The starting design was an antibody Fv that sat against a type II toxin-antitoxin HicA family toxin from Bacteroidota, with the heavy chain (HC) making nearly all the contacts and the light chain (LC) adding one loop. All structures and binding outcomes here were computed, not measured.

Target: MKSSELLKRLQRDGWYIAEQQPGSHFLMCHPTKKAPTPTGCISVTFHGSSEVGKGLASKLLKQAGLK

Starting design: VH: QVELVQSGAEVKKPGESLKISCKGSGYNFGLHWIGWVRQAPGKGLEWMGEILPAVSLIEYSPSFQGQVTISADKSISTAYLQWSSLKASDTAMYYCARFETARRLYKYWGQGTLVTVSS VL: DIALTQPASVSGSPGQSITISCTGTSSDFAKSNFVSWYQQHPGKAPKLMIYEVSKLPSGVSNRFSGSKSGNTASLTISGLQAEDEADYYCSSVTGSGIRKVFGGGTKLTVL

Co-folded model of the target and the binder:
């Protein structure tokens, strides 16, 4: 899955970019959902059209409640 | 304070190219979708598409795919709508607006750019 | 794809209440909580009046209210004033979550 596709899938569910973090990271939060992370938000790395590893993509989607 | 300022009105002939702009200020421009909305004279609002500038992600309405180009330049906080060859049917008011992903709405709108295409 | 149908026009007298309907054609619209209403005066950009079916943005009069039942969303304006004369658009997001749809618009005349 391309990192752009993962980002769009999260945003489609209502995860918005709350801030840009160092290292091409984007902190994504949801108005009503809480990820199982210390902040309740998901840190997503974007590298253009680069592929996201299947394990990482699955982990992030599970944190968002989409798997 | 969030503000979107669009380029001025345009009077063009069929076949000419055009690029109109929408400059955002008062927020982190790259982190929010900017959408484009067309309003033909006396007609309703039509969603054309949107861009997320930080990562250059673009979504088009099927009705406008291949008809226009949406782009952005983050270094000057500006989004663009572009035609390679204008038609008389492109005569309309064009708005940019910032999409609020969490609430799925457009709160902040540009003032509009009137494009007139006539022989 | 979602098509949102509104009456072409409605009218009312100062002090009356009016309701503008917005009817979708898909089950995705029936289940959606993401219906917005926009007011547009001539020559002006649209202004958000209602979001998430019934929520009122800061700075918008509580004379405006929203509701939804099944495939029909409604905007109600109570205590009509001359300044309420404008075009009104409903809007929603499709099942794909990215494409936005506007209703055809309703012209409100205050007589």
């Amino acid at each position: 899955m391309k990192s752009s596709e993962l980002l769009k899938r999260l945003q489609r569910d209502g995860w918005y970019i709350a801030e840009q973090q160092p290292g091409s990271h984007f902190l994504m939060c949801h108005p009503t959902k809480k990820a199982p992370t210390p902040t309740g938000c998901i840190s997503v790395t974007f590298h253009g059209s680069s592929e996201v590893g299947k394990g990482l993509a699955s982990k992030l989607l599970k944190q968002a409640g989409l798997k | 304070q969030v503000e979107l300022v669009q380029s001025g009105a345009e009077v063009k002939k069929p076949g000419e190219s055009l690029k109109i702009s929408c400059k955002g200020s008062g927020y982190n421009f790259g982190l929010h979708w900017i959408g484009w909305v067309r309003q033909a004279p006396g007609k309703g609002l039509e969603w054309m598409g949107e861009i997320l500038p930080a990562v250059s992600l673009i979504e088009y309405s099927p009705s406008f795919q291949g008809q226009v180009t949406i782009s952005a330049d983050k270094s000057i906080s500006t989004a663009y709508l572009q035609w390679s060859s204008l038609k008389a049917s492109d005569t309309a008011m064009y708005y940019c607006a910032r999409f609020e992903t969490a609430r799925r709405l457009y709160k902040y709108w540009g003032q509009g750019t009137l494009v007139t295409v006539s022989s | 794809d979602i098509a949102l149908t509104q009456p072409a026009s409605v009218s009312g007298s100062p002090g009356q209440s009016i309701t503008i309907s917005c009817t979708g054609t898909s089950s995705d619209f029936a289940k959606s909580n993401f219906v917005s209403w926009y007011q547009q005066h001539p020559g002006k950009a649209p202004k958000l009046m209602i979001y998430e079916v019934s929520k009122l943005p800061s700075g918008v009069s509580n004379r405006f209210s929203g509701s939804k039942s099944g495939n029909t969303a409604s905007l109600t304006i109570s205590g009509l004033q001359a300044e309420d004369e404008a075009d009104y658009y409903c809007s929603s997001v499709t099942g794909s979550g990215i494409r936005k749809v506007f209703g055809g618009g309703t012209k409100l005349t205050v007589l």

Numbering is sequential along each chain, and residues without an HC or LC label belong to the target.

HC Leu31 lay on the target's strands at Ile17, Glu19, Gln20 and Phe26, while HC Ala54 met Phe26 and HC Val55 met Phe26 and Phe46. Along the helix, HC Leu57 covered Ser4, Leu7 and Lys8, HC Trp33 hydrogen-bonded to Gln11, and HC Glu59 formed a salt bridge with Lys8, which LC Ile98 also touched. HC Thr101 and HC Ala102 rested against Tyr16, and HC Arg104 bonded to the Asp13 backbone.

## Variant 1

HC L31F+A102I made predicted binding much weaker. HC Phe31 kept Ile17 and Glu19 but lost Gln20 and Phe26, and HC Ile102 left Tyr16 and Pro31 for Arg12. Nearby, HC Thr101 lost Tyr16 and HC Arg104 lost its backbone bond, suggesting that the added bulk fitted poorly at one or both sites. The starting design remained the parent.

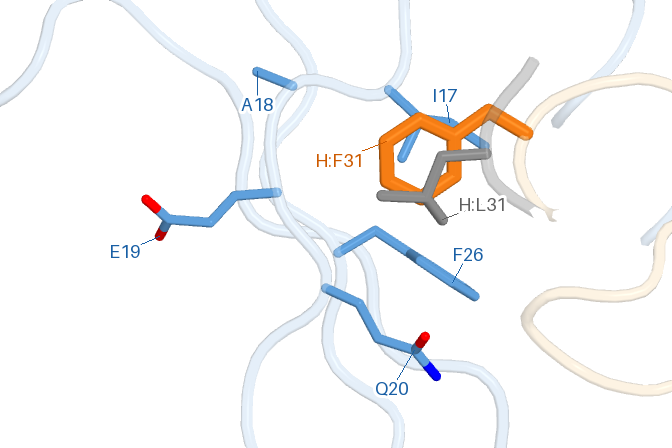
HC L31F near Ile17, Glu19, Gln20 and Phe26, with the old side chain gray, the new one orange and target residues blue. Throughout, dashed lines are the polar contacts of just the one model drawn; some don't hold up in repeat predictions, and the text doesn't count them.

## Variant 2

With HC L31N+L52G+E59A, predicted affinity was far lower. No reliable pose emerged, so only the old contacts offered clues. The changes removed the leucine on the strands, another that grazed Leu7, Gln11 and Ile17, and the charge paired with Lys8. Any of these losses could have mattered.

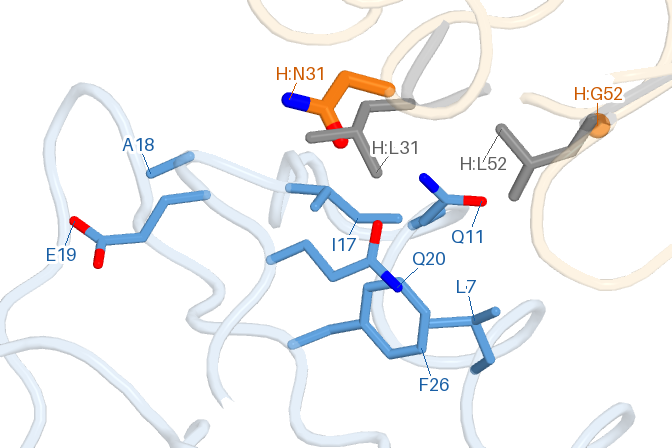
HC L31N+L52G laid onto the parent's pose, near Leu7, Gln11, Ile17 and Phe26.

## Variant 3

HC T101V + LC S96Q gave stronger predicted binding and became the new parent. HC Val101 touched Gln11, Gly14 and Tyr16 just as threonine had, with a methyl replacing the hydroxyl, which may have suited the tyrosine ring better. LC Gln96 made a hydrogen bond through its backbone to Arg12, which serine had only brushed. Either change could have supplied the gain.

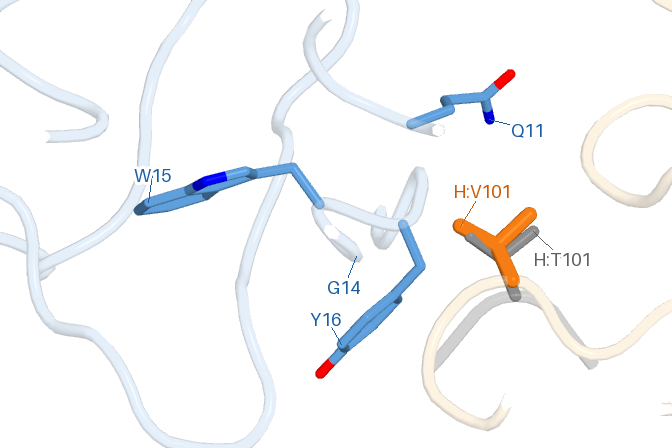
HC T101V beside Gln11, Gly14, Trp15 and Tyr16.

## Variant 4

HC A54N + LC I98Q left predicted affinity about the same, and neither was kept. HC Asn54 traded packing on Phe26 for a hydrogen bond to Gln20. LC Gln98 lay against Lys8, whereas the isoleucine in this parent lay against Arg12. HC Leu57 also exchanged Lys8 for Phe46, so gains and losses may have cancelled.

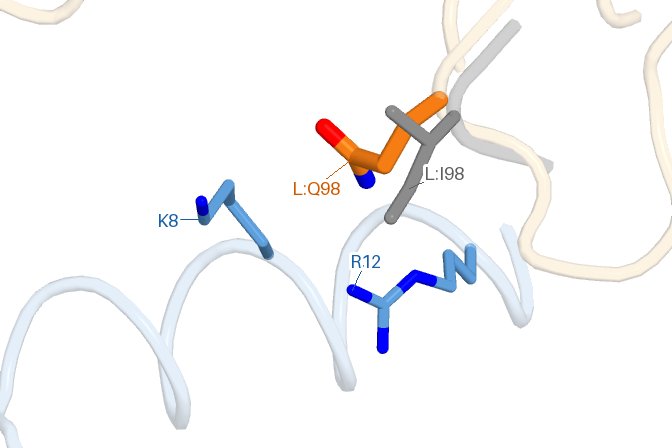
LC I98Q with Lys8 and Arg12.

## Variant 5

Predicted binding was far weaker after HC A102F + LC G97P. HC Phe102 kept Pro31 and reached His30 but gave up Tyr16. HC Val101 lost Tyr16 too, and HC Arg104 lost its bond to Asp13, as though the ring had displaced CDR-H3. LC Pro97 lost glycine's faint contact with Arg12, and its rigid backbone may have added to the cost.

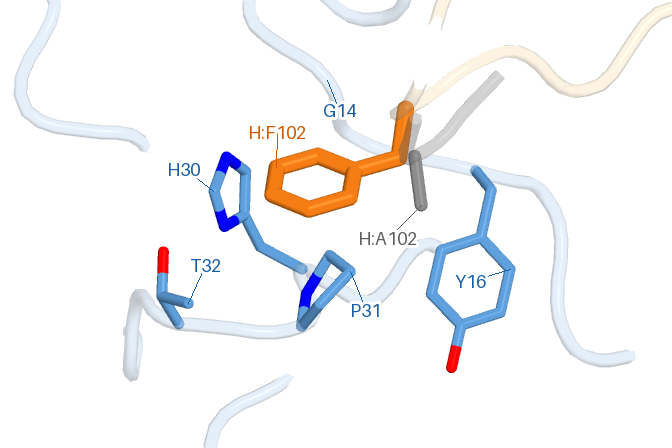
HC A102F near Tyr16, His30 and Pro31.

## Variant 6

HC R103I+R104Q + LC G97M lowered predicted affinity. In the parent, HC Arg104 bonded to the backbones of Arg12 and Asp13, but glutamine bonded to that of Gln11 instead. Exposed carbonyls at the end of a helix generally welcome a positive charge, which may explain a preference for arginine. HC Ile103 lost a marginal contact with Pro31, LC Met97 only skimmed Lys8 and Arg12, and new packing of HC Glu59 against Lys8 did not compensate.

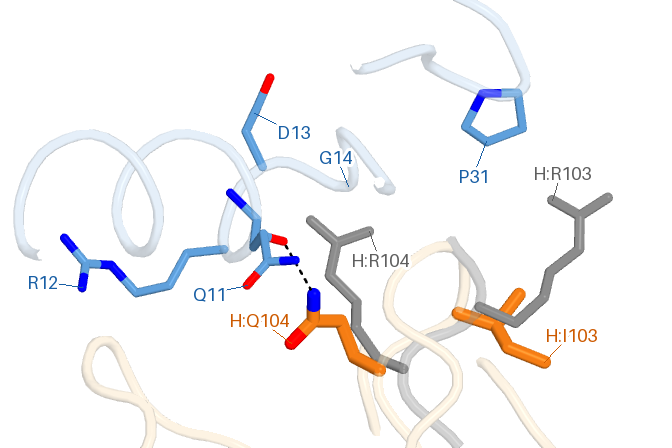
HC R103I+R104Q near Gln11, Arg12, Asp13 and Pro31.

## Variant 7

HC L31F+W33S+V55W brought a large drop in predicted affinity. HC Trp55 added Leu7 and Ile17 to valine's contacts, but HC Phe31 lost Glu19, and HC Ser33, probably too short, made no bond to Gln11. Covering more hydrophobic surface at one position was not enough to carry the combination.

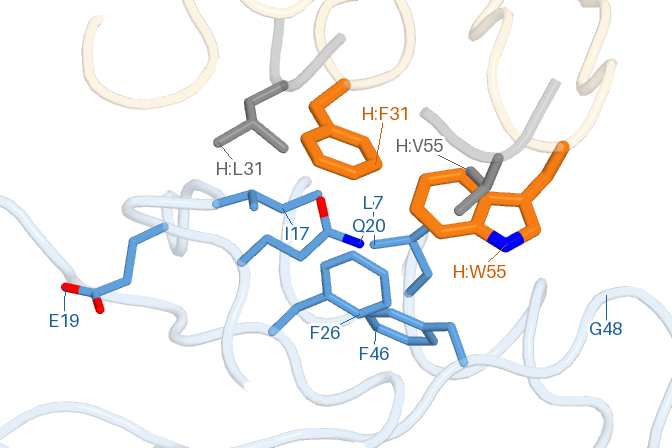
HC L31F+V55W among Leu7, Ile17, Glu19, Phe26 and Phe46.

## Variant 8

For HC W33Y+L57D+R104Y, predicted binding was much weaker. The complex could not be modelled with confidence. The replaced residues had held Gln11, the helix surface at Ser4 and Lys8, and the backbones of Arg12 and Asp13, so the variant plausibly loosened the grip along the whole helix.

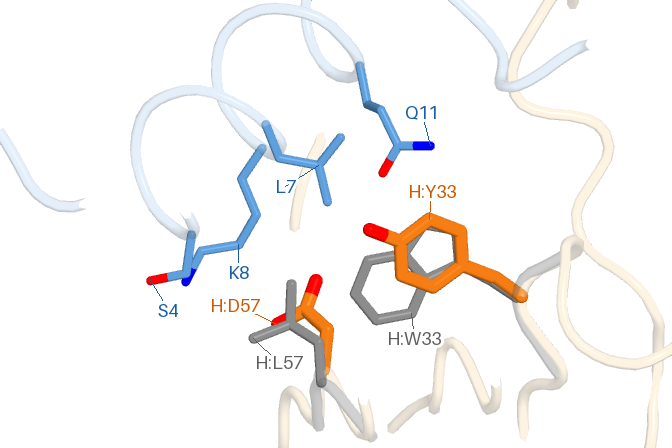
HC W33Y+L57D superimposed on the parent's pose, with Ser4, Leu7, Lys8 and Gln11.

## Variant 9

HC W33N+Y106F + LC I98S raised predicted affinity, and all three were carried forward. HC Asn33 preserved the Gln11 hydrogen bond with a much smaller side chain, and LC Ser98 still lay against Arg12. HC residue 106 had no stable target contact before or after.

The smaller residues may have let CDR-H2 settle closer. HC Leu52 now packed against Ile17, HC Leu57 reached Leu7, and the HC Ile58 backbone bonded to Lys8, although HC Glu59 lost its salt bridge to that lysine.

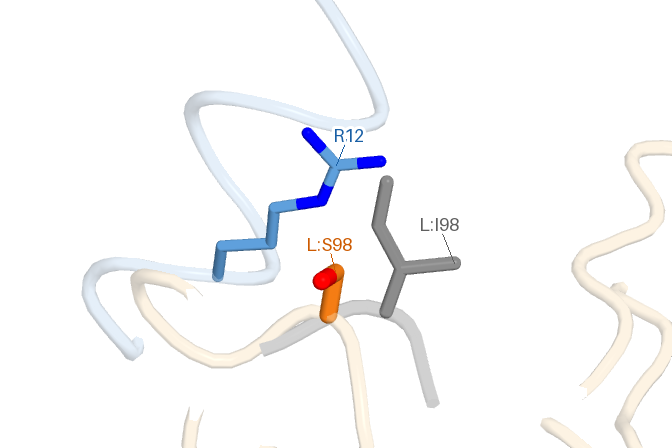
LC I98S beside Arg12.

## Variant 10

Predicted binding was essentially unchanged by HC A54V + LC Q96D, so the parent stayed. HC Val54 met Phe26 as alanine had. LC Asp96, like the glutamine in this parent, only grazed Arg12, and placing a negative charge near that arginine produced no salt bridge.

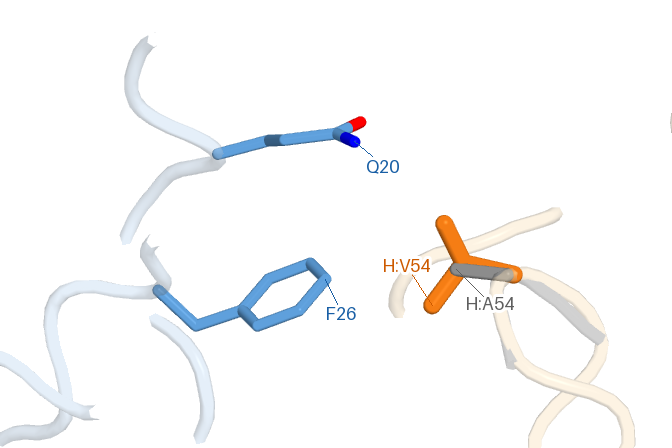
HC A54V next to Gln20 and Phe26.

## Variant 11

HC E59Q+A102I+R104D sent predicted affinity far lower. With no dependable pose, the cause could only be inferred. HC Gln59 lacked the charge that paired with Arg12 in this parent, HC Ile102 added bulk where alanine had met Tyr16 and Pro31, and HC Asp104 could not donate arginine's hydrogen bonds to the target backbone.

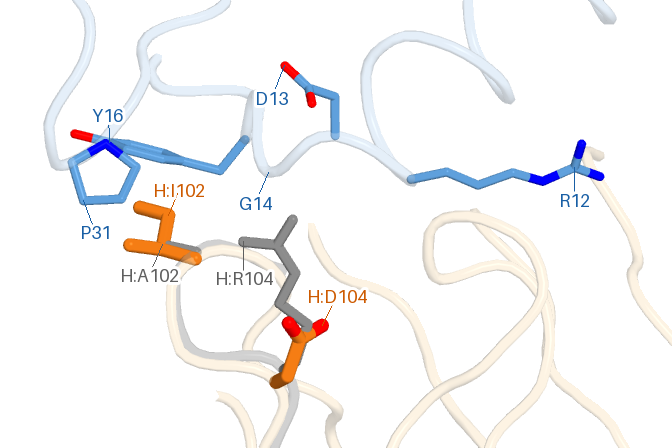
HC A102I+R104D placed on the parent's pose, near Arg12, Asp13, Tyr16 and Pro31.

## Variant 12

HC A102G+K107D made little difference to predicted affinity and was not adopted. HC Gly102 only brushed Gly14, Tyr16 and Pro31, and HC Arg104 lost its bond to Arg12. Neither side chain at HC position 107 engaged the target. Shrinking HC Ala102 seemed easier to accommodate than enlarging it, though the contacts did not explain why the losses cost so little.

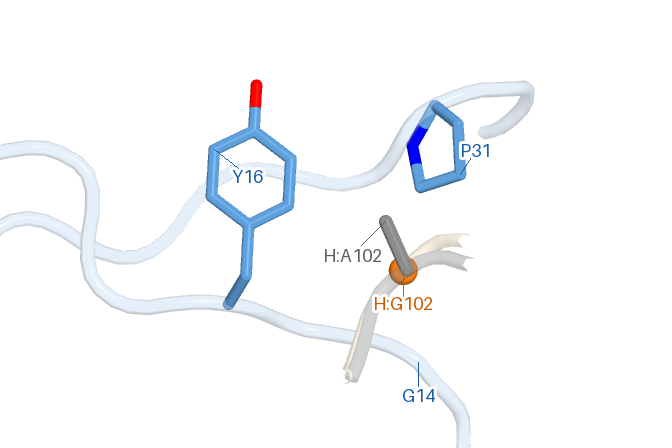
HC A102G with Gly14, Tyr16 and Pro31.

## Variant 13

With HC I58V+R103L + LC S98M, predicted binding held about level, and the parent was retained. HC Val58 lost the backbone bond to Lys8, and HC Leu103 lost a slight touch on Pro31. LC Met98 kept the contact with Arg12, while HC Leu52 gained Leu7, perhaps offsetting those losses.

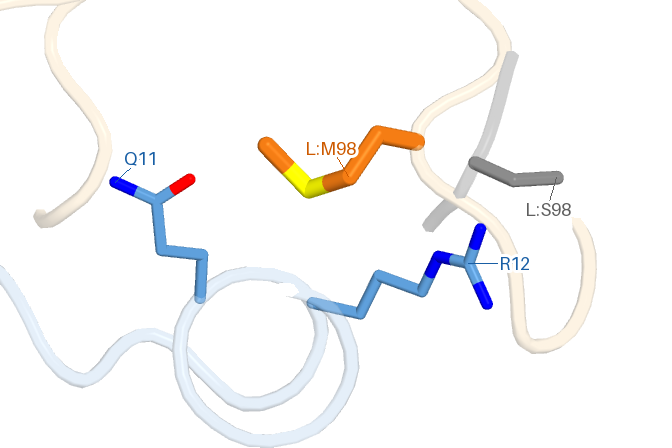
LC S98M near Gln11 and Arg12.

## Variant 14

HC L52Y+R104Y + LC G97Q greatly weakened predicted binding. The Fv took a different pose, with HC Tyr52 on Gln20 and Phe26 instead of Ile17. HC Tyr104 left the helix end for Tyr16 and the Ile17 backbone, and LC Gln97 also met Tyr16. These new contacts apparently made a poor substitute for the old arrangement.

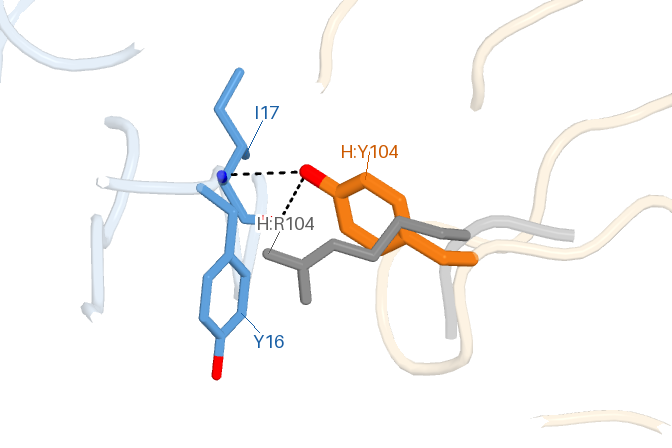
HC R104Y near Tyr16 and Ile17, with the parent laid onto the variant's pose.

## Variant 15

Predicted affinity fell sharply with HC N33I+L57F + LC S98G. HC Ile33 had no polar group to bond with Gln11, HC Phe57 kept Ser4 but lost Leu7 and Lys8, and LC Gly98 scarcely reached Arg12. The pose shifted, and HC Ile58 and HC Glu59 lost their holds on Lys8 and Arg12, pointing to a generally poorer fit along the helix.

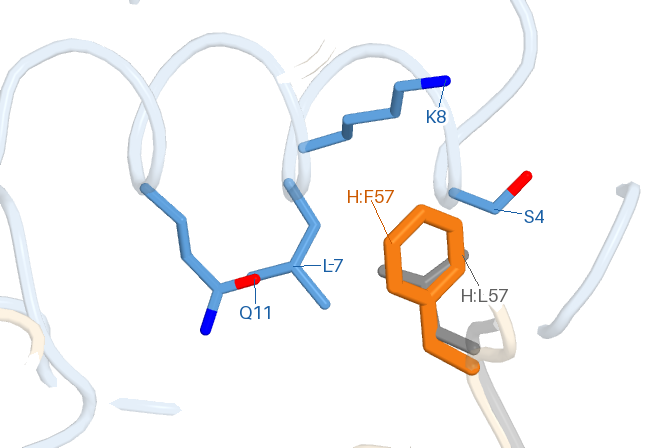
HC L57F beside Ser4, Leu7, Lys8 and Gln11.

## Variant 16

HC L52H+R104K was predicted to bind much more weakly. HC Lys104 kept the bond to the Arg12 backbone but not to Asp13, suggesting that a single amine could not span both as arginine's guanidinium had. HC His52 still touched Ile17, yet HC Leu31 lost Ile17, Gln20 and Phe26. The damage could have come from either site.

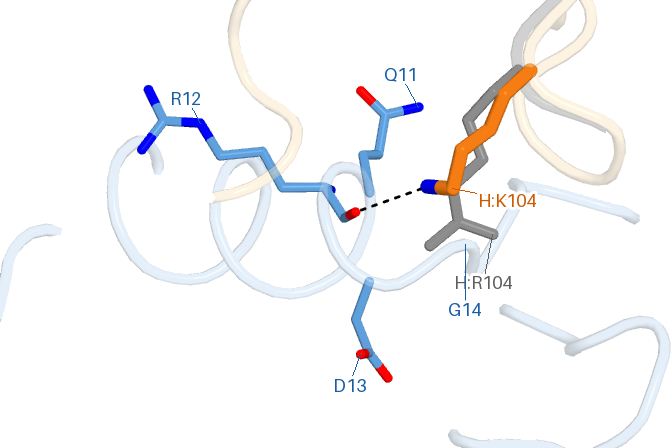
HC R104K with Gln11, Arg12, Asp13 and Gly14.

## Variant 17

HC L57Q+V101A+A102M gave far lower predicted affinity. HC Gln57 exchanged leucine's packing along the helix for a hydrogen bond to Gln11, while HC Asn33 lost its own bond to that residue. HC Ala101 and HC Met102 each kept only Tyr16, and both HC Leu31 and HC Leu52 came off Ile17. The new polar contact probably could not repay so much lost packing.

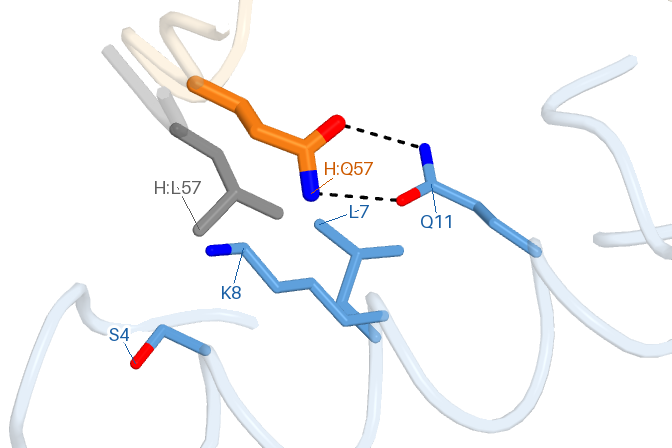
HC L57Q near Ser4, Leu7, Lys8 and Gln11.

## Variant 18

After HC V55I+R104Y + LC G97M, predicted binding was much weaker. HC Ile55 added Leu7, HC Tyr104 bonded to the backbones of Arg12 and Gly14 but not Asp13, and LC Met97 remained marginal at Arg12. CDR-H2 seemed to slip on the helix: HC Leu57 lost Ser4, HC Ile58 lost its Lys8 bond, and HC Glu59 switched its salt bridge from Arg12 to Lys8.

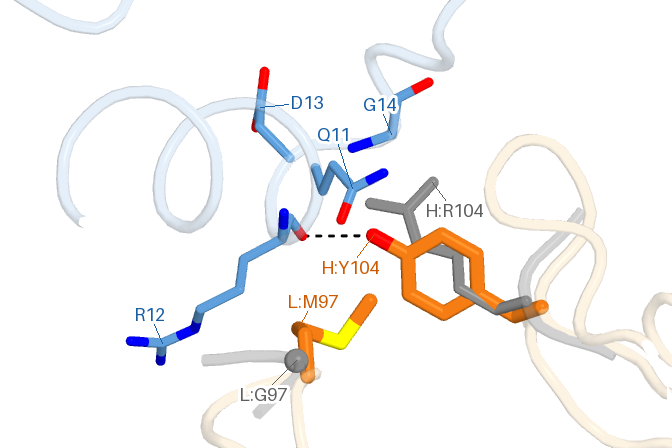
HC R104Y + LC G97M around Gln11, Arg12, Asp13 and Gly14.

## The final design

Variant 9 was the best overall, carrying HC W33N+T101V+Y106F and LC S96Q+I98S. Its predicted affinity was far higher than the starting design's, and its interface was modelled with confidence.

Final design: VH: QVELVQSGAEVKKPGESLKISCKGSGYNFGLHNIGWVRQAPGKGLEWMGEILPAVSLIEYSPSFQGQVTISADKSISTAYLQWSSLKASDTAMYYCARFEVARRLFKYWGQGTLVTVSS VL: DIALTQPASVSGSPGQSITISCTGTSSDFAKSNFVSWYQQHPGKAPKLMIYEVSKLPSGVSNRFSGSKSGNTASLTISGLQAEDEADYYCSSVTGQGSRKVFGGGTKLTVL

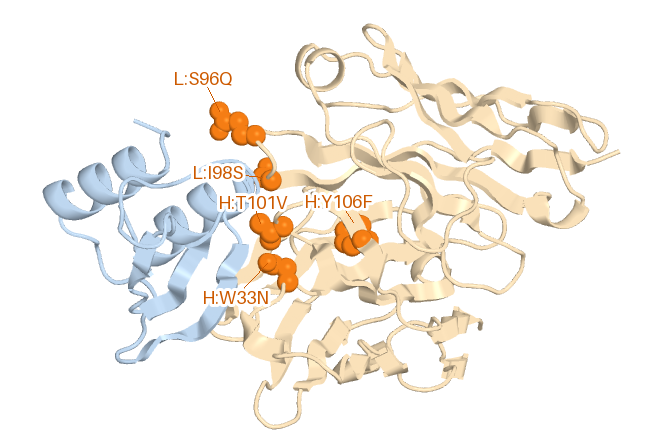
The final complex, with the target pale blue, the binder pale orange and side chains that differ from the start as orange spheres.

Because changes always came in groups, the preferences at single positions are inferences. On the hydrophobic patch of Ile17, Phe26 and Phe46, the predictions favored moderate aliphatic side chains: HC Leu31, HC Leu52 and HC Val55, with alanine or valine at HC 54. Along the helix, they favored HC Leu57 for packing, compact polar HC Asn33 for Gln11, acidic HC Glu59 for Arg12, and HC Arg104 for the backbone at the helix end. Against Tyr16, they favored HC Val101 and a very small residue at HC 102.

LC positions 96 and 98 tolerated varied side chains. The changes to avoid, judging by the variants with weaker predicted binding, were aromatic or polar replacements for the interface leucines, anything larger at HC 55 or HC 102, and any replacement of HC Glu59, HC Arg104 or LC Gly97.